# Fitting an antibody Fv to a DUF1330 protein

An arginine projects from a β-strand of the target, a DUF1330 domain-containing protein from Pseudomonadota, placing a positive charge beside a hydrophobic patch formed by a neighbouring strand and helix. We follow a ranked series of antibody Fv mutants at this site. All structures and outcomes are computed rather than measured, and each effect comes from comparing predicted interfaces.

Target sequence: MKGYLVLDLAIKNLEEFLEYAERIPAQIEKHKGKYIVKGVVPEKIEGNWLPERLVVLEFASEKNAKEFLEDTESKKLFKLRHSSTKSNLIYAVGCE

Starting design: VH: EVQLVQSGAEVKKPGESLKISCKGSGYTSDSYWMGWVRQMPGKGLEWMGIINIDTSKTRYSPSFQGQVTISADKSITTAYLQWSSLKASDTAMYYCARPDSDSDPSAYALWGQGTLVTVSS VL: DIVMTQTPLSSPVTLGQPASISCRSSQSLDANLGLILLSWLQQRPGQPPRLLIYEASFRESGVPDRFSGSGAGTDFTLKISRVEAEDVGVYYCMQLKQLPYTFGGGTKVEIK

Predicted starting complex, target first:
Amino acid sequence: MKGYLVLDLAIKNLEEFLEYAERIPAQIEKHKGKYIVKGVVPEKIEGNWLPERLVVLEFASEKNAKEFLEDTESKKLFKLRHSSTKSNLIYAVGCE
Amino acid sequence: EVQLVQSGAEVKKPGESLKISCKGSGYTSDSYWMGWVRQMPGKGLEWMGIINIDTSKTRYSPSFQGQVTISADKSITTAYLQWSSLKASDTAMYYCARPDSDSDPSAYALWGQGTLVTVSS
Amino acid sequence: DIVMTQTPLSSPVTLGQPASISCRSSQSLDANLGLILLSWLQQRPGQPPRLLIYEASFRESGVPDRFSGSGAGTDFTLKISRVEAEDVGVYYCMQLKQLPYTFGGGTKVEIK
């Protein structure tokens, strides 16, 4: 079963965010993840939710997604994201 | 409502020192980067460097490294651009500029009014 | 350093006609997570620069919809669909992908 991380983010500090954005792809790849939606500004269709920027990551398994989230180097990068953005992150299991 | 207010125009002679300022007012973040931009008379824009107002971490364009000093006073949300010994070629308009962290963090959305520095014998 | 090259240097335009300004970068301005770190600035005579377009194609608040930006990678275009008298000035592209940040040389738009 593939796992998905969905990230809703608004950039607050470009310079710190760029460091995060440069380094995080290696961590995603290390844990068998890939971008499905890579920071697109979404179009509102209905409702009140409209992220400024949307990221969707697909992981080969829930185990891979969990390992990505718990990895010490990932956590250092999450601190950069937390200090440079206002963001929300959720996990969902895929159909496959 | 967020404004960048720069110090007034300066007329100087070669060899004199000068420190000009750029103060953020209205809305200010505790941690943001402020850039300095030079425009020589009749010429284009040149990025000089940036400073984090909160930490004083500074980055210079190679063209300006060693030519000017960029500094900040966090307590009054002010960035400074300073020359120890002015040259006639320093005659220019100087702007401060920064992103707006709430709307346009990826571009210089906020600009000061400019400080004209004239250096002549 | 990323070199930014603007063309034309001067764009005299009949009032009400379109104008098109090109900016080319020496390196891609695409960054991770969908960012395109190219902006367009307008400088009217005697005024500081004003942000028009960010991330290549998004209009800054308060900018008329006759201004549009396009492009990705190394090639970018600013278009003014119908030039008005208030659009006279110099237009600059600027990259914020990599230090030192750099500007294009400017394009002067004027009414002929």

Numbering runs sequentially along each chain, without an antibody scheme, and binder residues are labelled heavy or light. At the start that arginine, target Arg53, pairs with light Glu55. Light Leu33, Leu35, Leu37 and Leu96 cover the patch around target Ile11, Leu14, Phe17 and Leu18, while CDR-H3 lies along target Ile11 and Lys12.

## 1. Heavy P105A and light G34S

Heavy Pro105 in CDR-H3 rests on target Ile11, and light Gly34 in CDR-L1 only grazes target Lys38, Gly39 and Arg53. Against the starting design, the double mutant is predicted to bind far more strongly, and both edits carry forward.

Heavy Ala105 makes a main-chain hydrogen bond with target Ile11, plausibly using the amide hydrogen that proline lacks. Nearby, heavy Ser101 gains a backbone hydrogen bond to target Lys12, and heavy Asp104 a salt bridge to target Arg53. Light Ser34 hydrogen-bonds to the backbone of target Lys38 and touches Val40. Either edit, or both, could account for the gain.

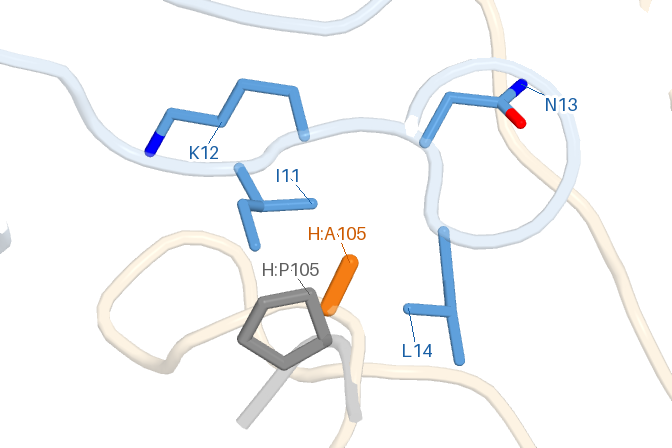
Heavy P105A beside target Ile11 to Leu14, with the old side chain gray, the new one orange and target residues blue. These views use one predicted model apiece and draw its polar contacts as dashes; the text follows the consensus of the predictions, so the two can differ.

## 2. Heavy W33M

Heavy Trp33 in CDR-H1 now lies against target Asn13 and hydrogen-bonds to it. From the model, one would expect the mutant to bind more tightly than the best design so far, and the edit is kept.

Methionine stays against Asn13 without the hydrogen bond, and light Ser34 loses touch with target Val40. The contacts do not explain the gain, though a slimmer, flexible side chain may settle more easily against this loop.

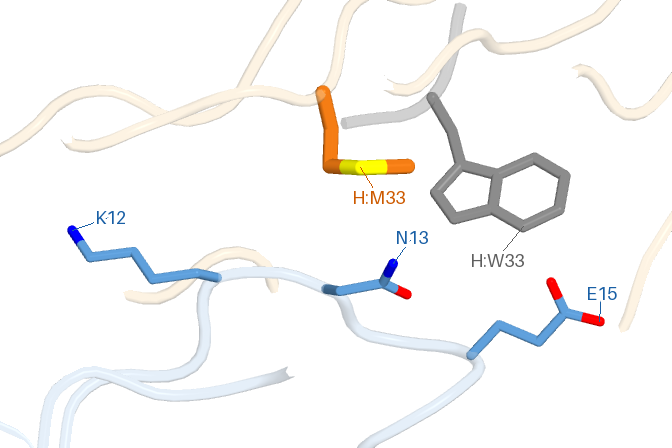
Heavy W33M with target Lys12, Asn13 and Glu15.

## 3. Heavy A105W

Heavy Ala105 sits against target Ile11 and Lys12, bonded to the Ile11 backbone. In predicted binding, tryptophan here is a step backward, so alanine stays.

The tryptophan finds no stable contact, and neighbouring heavy Asp104 also lets go of target Ile11. Backbone pairing requires a close approach, which probably leaves no room for an indole ring.

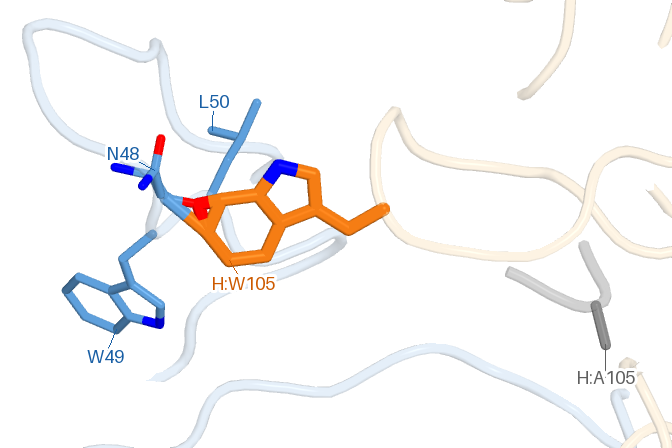
Heavy A105W, with the old binder laid onto the new pose and target Asn48, Trp49 and Leu50 drawn.

## 4. Light K97F

Light Lys97 in CDR-L3 makes only glancing contact with target Leu18. The edit leaves the modelled Fv binding much as before, and it is not adopted.

Phenylalanine is just as marginal a neighbour of Leu18. Added hydrophobic surface presumably earns little unless it reaches the target.

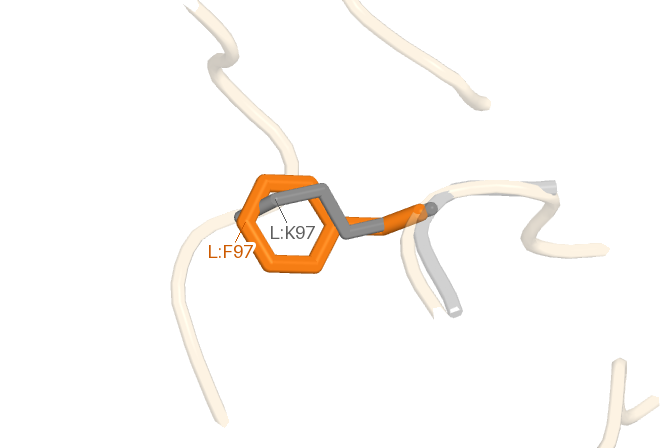
Light K97F, with no target residue close enough to be drawn.

## 5. Light F58R

Light Phe58 in CDR-L2 leans on target Val41, a loop residue. In silico, the mutant's affinity improves over the best design so far, and the edit carries forward.

Arginine preserves the Val41 contact but brings a like charge near target Arg53, so the contacts offer no clear reason for the gain. Its aliphatic stem may serve against the valine while its tip stays hydrated.

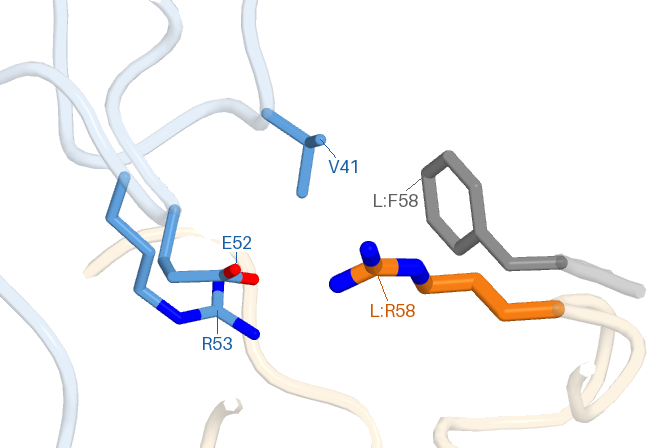
Light F58R with target Val41, Glu52 and Arg53.

## 6. Heavy D104Y and light R58S

Heavy Asp104 touches target Ile11, hydrogen-bonds to its backbone and pairs with Arg53, despite lying near Glu52. Light Arg58 rests on target Val41. Set against the best design so far, this mutant is computed to be weaker, and neither edit is kept.

Heavy Tyr104 merely brushes target Ile11 and Lys12, and light Ser58 has no lasting contact. New hydrogen bonds from CDR-L1 to target Lys38 and Arg53 apparently fail to compensate. Both edits remove interactions, so we cannot apportion the loss.

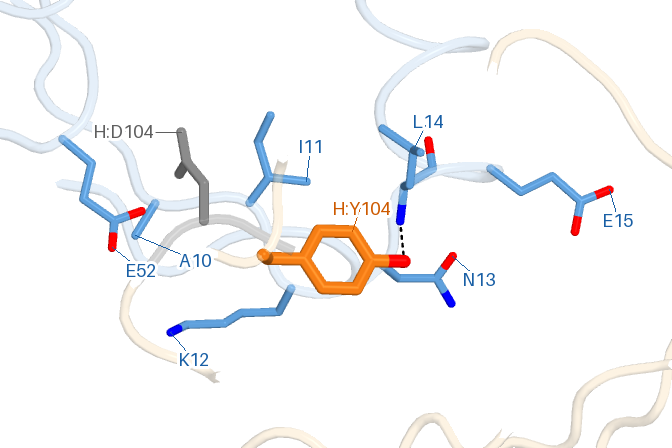
Heavy D104Y with target Ala10 to Glu15 and Glu52.

## 7. Heavy S103G

Heavy Ser103 skims target Ile11, Lys12 and Glu52. One would expect the glycine mutant to bind about as tightly as the best design so far, which stays unchanged.

Glycine has the same faint contacts, suggesting that the serine hydroxyl contributes little.

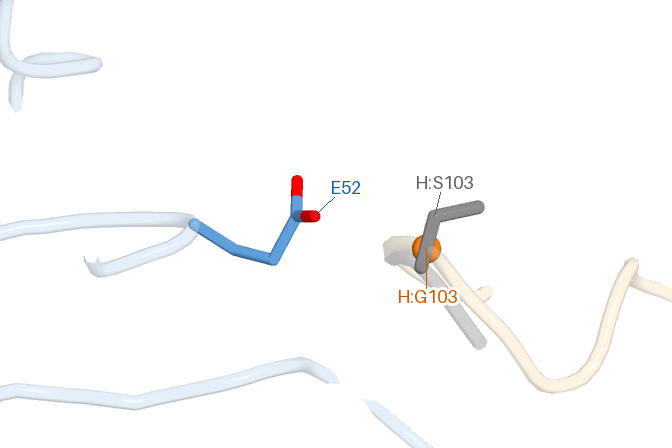
Heavy S103G near target Glu52.

## 8. Light S34N and light E55R

Light Ser34 hydrogen-bonds to the backbone of target Lys38, and light Glu55 forms a salt bridge with target Arg53. For predicted binding the pair is a setback, and it is dropped.

Light Asn34 keeps the hydrogen bond, whereas light Arg55 confronts Arg53 with another positive charge. Heavy Asp104 also loses its hydrogen bond to target Ile11, and light Leu33 leaves target Ala21. Charge reversal is the likelier cause, although this mutant does not isolate it.

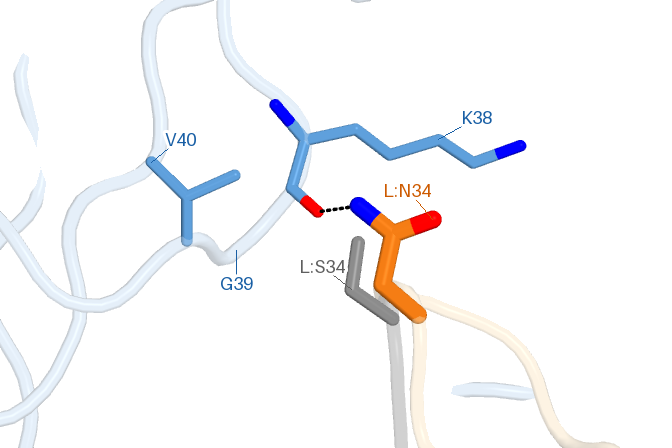
Light S34N with target Lys38, Gly39 and Val40.

## 9. Heavy S101D

Heavy Ser101 hydrogen-bonds through its backbone to target Lys12. The edit makes no appreciable difference to modelled binding, and serine is retained.

Aspartate hardly reaches Lys12, and a salt bridge between heavy Asp30 and target Lys86 disappears. Neither lost interaction seems decisive, and placing an acid near a lysine does not guarantee an ion pair.

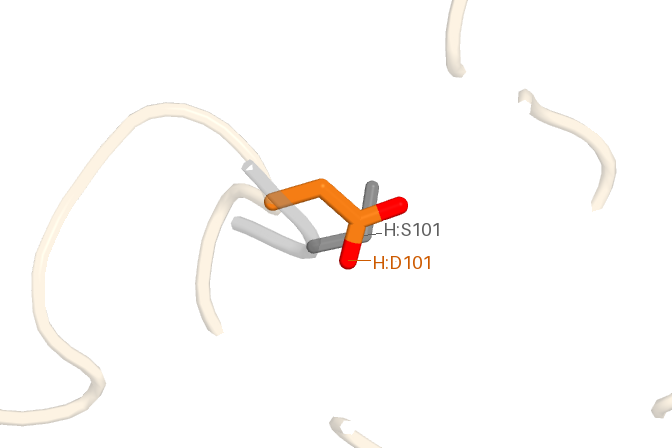
Heavy S101D, with no target residue near enough to be shown.

## 10. Light A31W and light K97F

Light Ala31 and Lys97 both sit at the fringe of target Leu18. Computed affinity falls far below that of the best design so far, and both edits are discarded.

Light Trp31 lies on the target helix at Leu18, Ala21 and Glu22, while light Phe97 remains peripheral. However, light Asn32 no longer nestles against target Ala21, light Leu33 leaves target Gly39, and heavy Asp30 parts from target Lys86. Since K97F alone is neutral, the tryptophan is probably responsible, perhaps by levering CDR-L1 out of its seat.

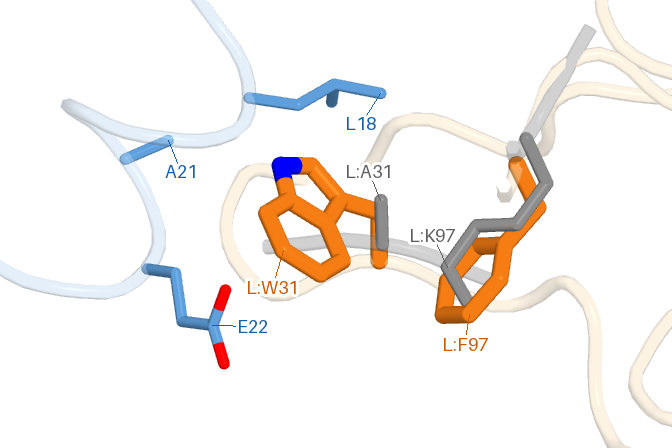
Light A31W and K97F with target Leu18, Ala21 and Glu22.

## 11. Heavy R59N

Heavy Arg59 in CDR-H2 lies along target Glu15 and forms a salt bridge with it. The prediction is weaker binding than for the best design so far, so arginine stays.

Asparagine makes no persistent contact. It is uncharged and probably too short to reach this helical glutamate.

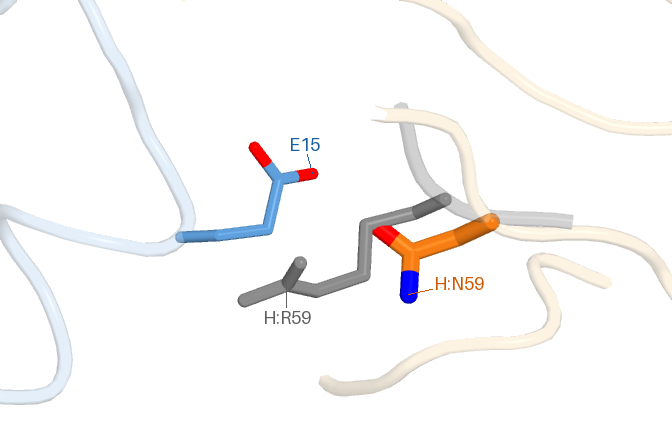
Heavy R59N with target Glu15.

## 12. Light L99K

Light Leu99 in CDR-L3 also presses against target Glu15. The lysine mutant is expected to bind far more weakly than the best design so far, and it is set aside.

Yet lysine forms a salt bridge with Glu15, and light Arg58 gains one with target Glu52. Heavy Asp30 loses target Lys86, but that also happens in mutant 9 at no evident cost. The contacts leave the large drop unexplained. Possibly a partly buried lysine costs more in desolvation than it recovers from a glutamate already paired with heavy Arg59.

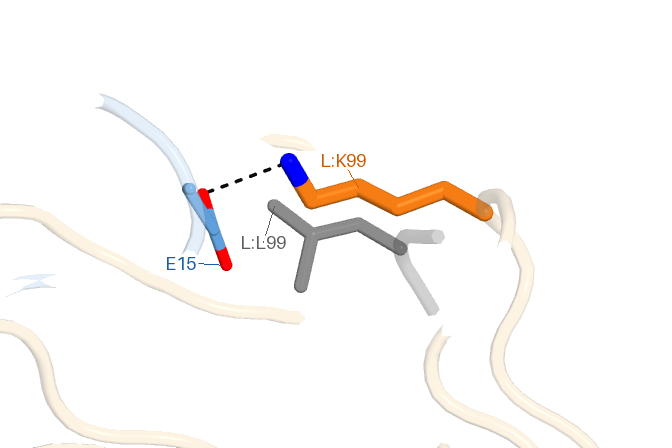
Light L99K with target Glu15.

## 13. Heavy S103G and heavy S106T

Heavy Ser103 lies loosely by target Ile11, Lys12 and Glu52, and heavy Ser106 now just brushes target Leu14. In predicted binding the pair is neither a gain nor a loss, and both serines remain.

Heavy Gly103 keeps the same slight contacts, and heavy Thr106 adds only a graze of target Ile11. Both positions appear to tolerate small changes.

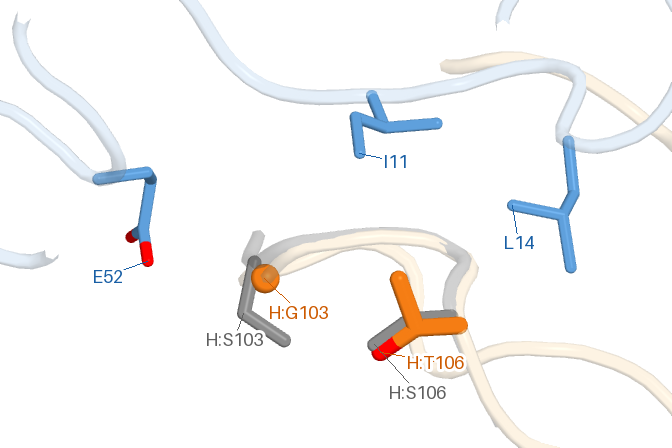
Heavy S103G and S106T with target Ile11, Leu14 and Glu52.

## 14. Light L96W

Light Leu96 meets target Leu14 in the hydrophobic patch. Tryptophan makes the modelled Fv bind worse, so leucine is retained.

The ring still contacts Leu14, and light Leu33 gains a backbone hydrogen bond to target Arg53. No lost contact accounts for the decline, but the rigid indole may fit poorly in a space that suits leucine.

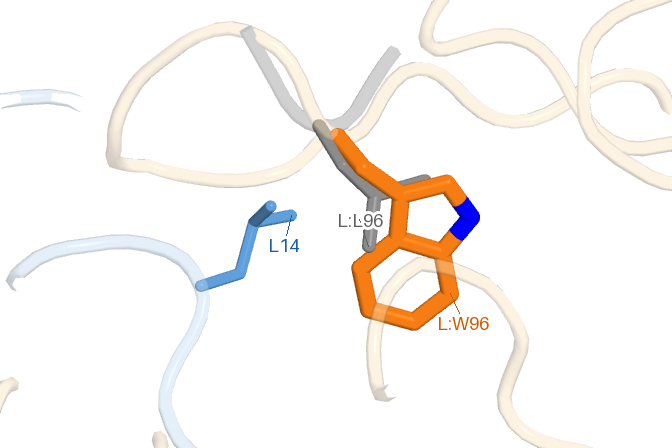
Light L96W with target Leu14.

## 15. Light E55D

This edit shortens light Glu55, the partner of target Arg53, by a methylene. In silico, affinity declines relative to the best design so far, and glutamate stays.

Aspartate still makes the salt bridge, but light Leu99 loses contact with target Glu15. Holding the ion pair with a shorter arm may shift the Fv enough to loosen packing elsewhere.

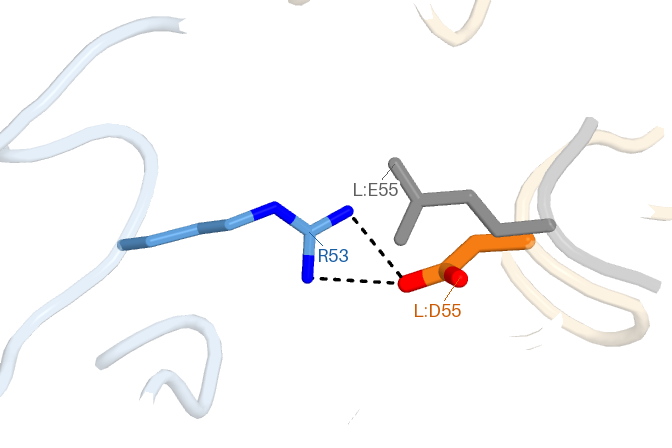
Light E55D with target Arg53.

## 16. Heavy M33L and light S34G

Heavy Met33 rests on target Asn13, and light Ser34 bonds to the backbone of target Lys38. Compared with the best design so far, the mutant is predicted to be weaker, and neither edit is adopted.

Heavy Leu33 maintains the Asn13 contact, while light Gly34 loses its hold on the target. The missing hydrogen bond is the simplest explanation and agrees with mutant 1, though the heavy edit may contribute.

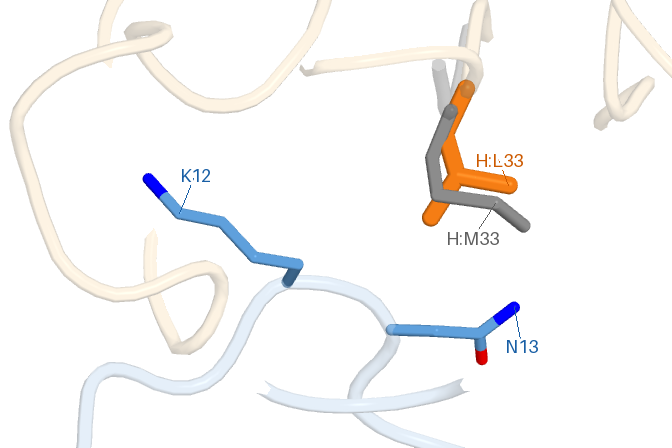
Heavy M33L with target Lys12 and Asn13.

## 17. Heavy D102N and heavy S103M

Heavy Asp102 is only just in reach of target Glu52, and heavy Ser103 skirts target Ile11, Lys12 and Glu52. One would expect this mutant to bind about as tightly as the best design so far, and it is not carried forward.

Both new side chains remain peripheral. Removing a charge and adding bulk seem to matter little in this part of CDR-H3.

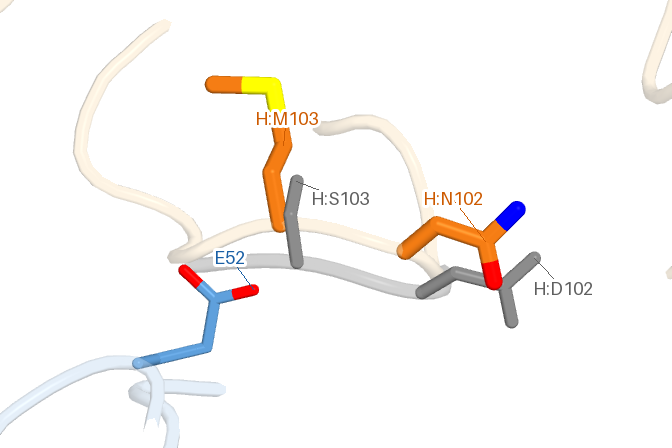
Heavy D102N and S103M near target Glu52.

## What the target wants from a binder

The best design overall is mutant 5, which carries heavy W33M and P105A with light G34S and F58R. It is predicted to bind far better than the start, and its interface is modelled with confidence.

Final design: VH: EVQLVQSGAEVKKPGESLKISCKGSGYTSDSYMMGWVRQMPGKGLEWMGIINIDTSKTRYSPSFQGQVTISADKSITTAYLQWSSLKASDTAMYYCARPDSDSDASAYALWGQGTLVTVSS VL: DIVMTQTPLSSPVTLGQPASISCRSSQSLDANLSLILLSWLQQRPGQPPRLLIYEASRRESGVPDRFSGSGAGTDFTLKISRVEAEDVGVYYCMQLKQLPYTFGGGTKVEIK

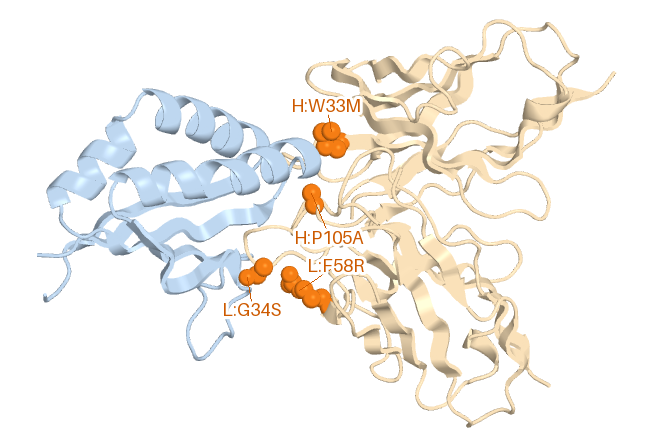
The whole final complex, with the target pale blue, the binder pale orange and side chains that differ from the start as orange spheres.

The predictions favor a close approach to the target's backbone. A small residue with a free amide, here alanine at heavy 105, pairs with target Ile11, and a small hydrogen-bond donor, serine at light 34, reaches target Lys38. Leucines at light 33, 35, 37 and 96 cover the hydrophobic patch. Methionine is preferred to tryptophan at heavy 33, and arginine to phenylalanine at light 58.

Among the charges, the predictions favor acids facing target Arg53: aspartate at heavy 104 and the full reach of glutamate at light 55. Target Glu15 is best served by arginine at heavy 59 together with a nonpolar leucine at light 99.

Heavy 101 to 103, heavy 106 and light 97 accept the substitutions tried, without benefit. The changes to avoid, according to the models, are tryptophan at heavy 105, light 96 and probably light 31, lysine at light 99, and any shortening or loss of the charged side chains that meet target Glu15 and Arg53.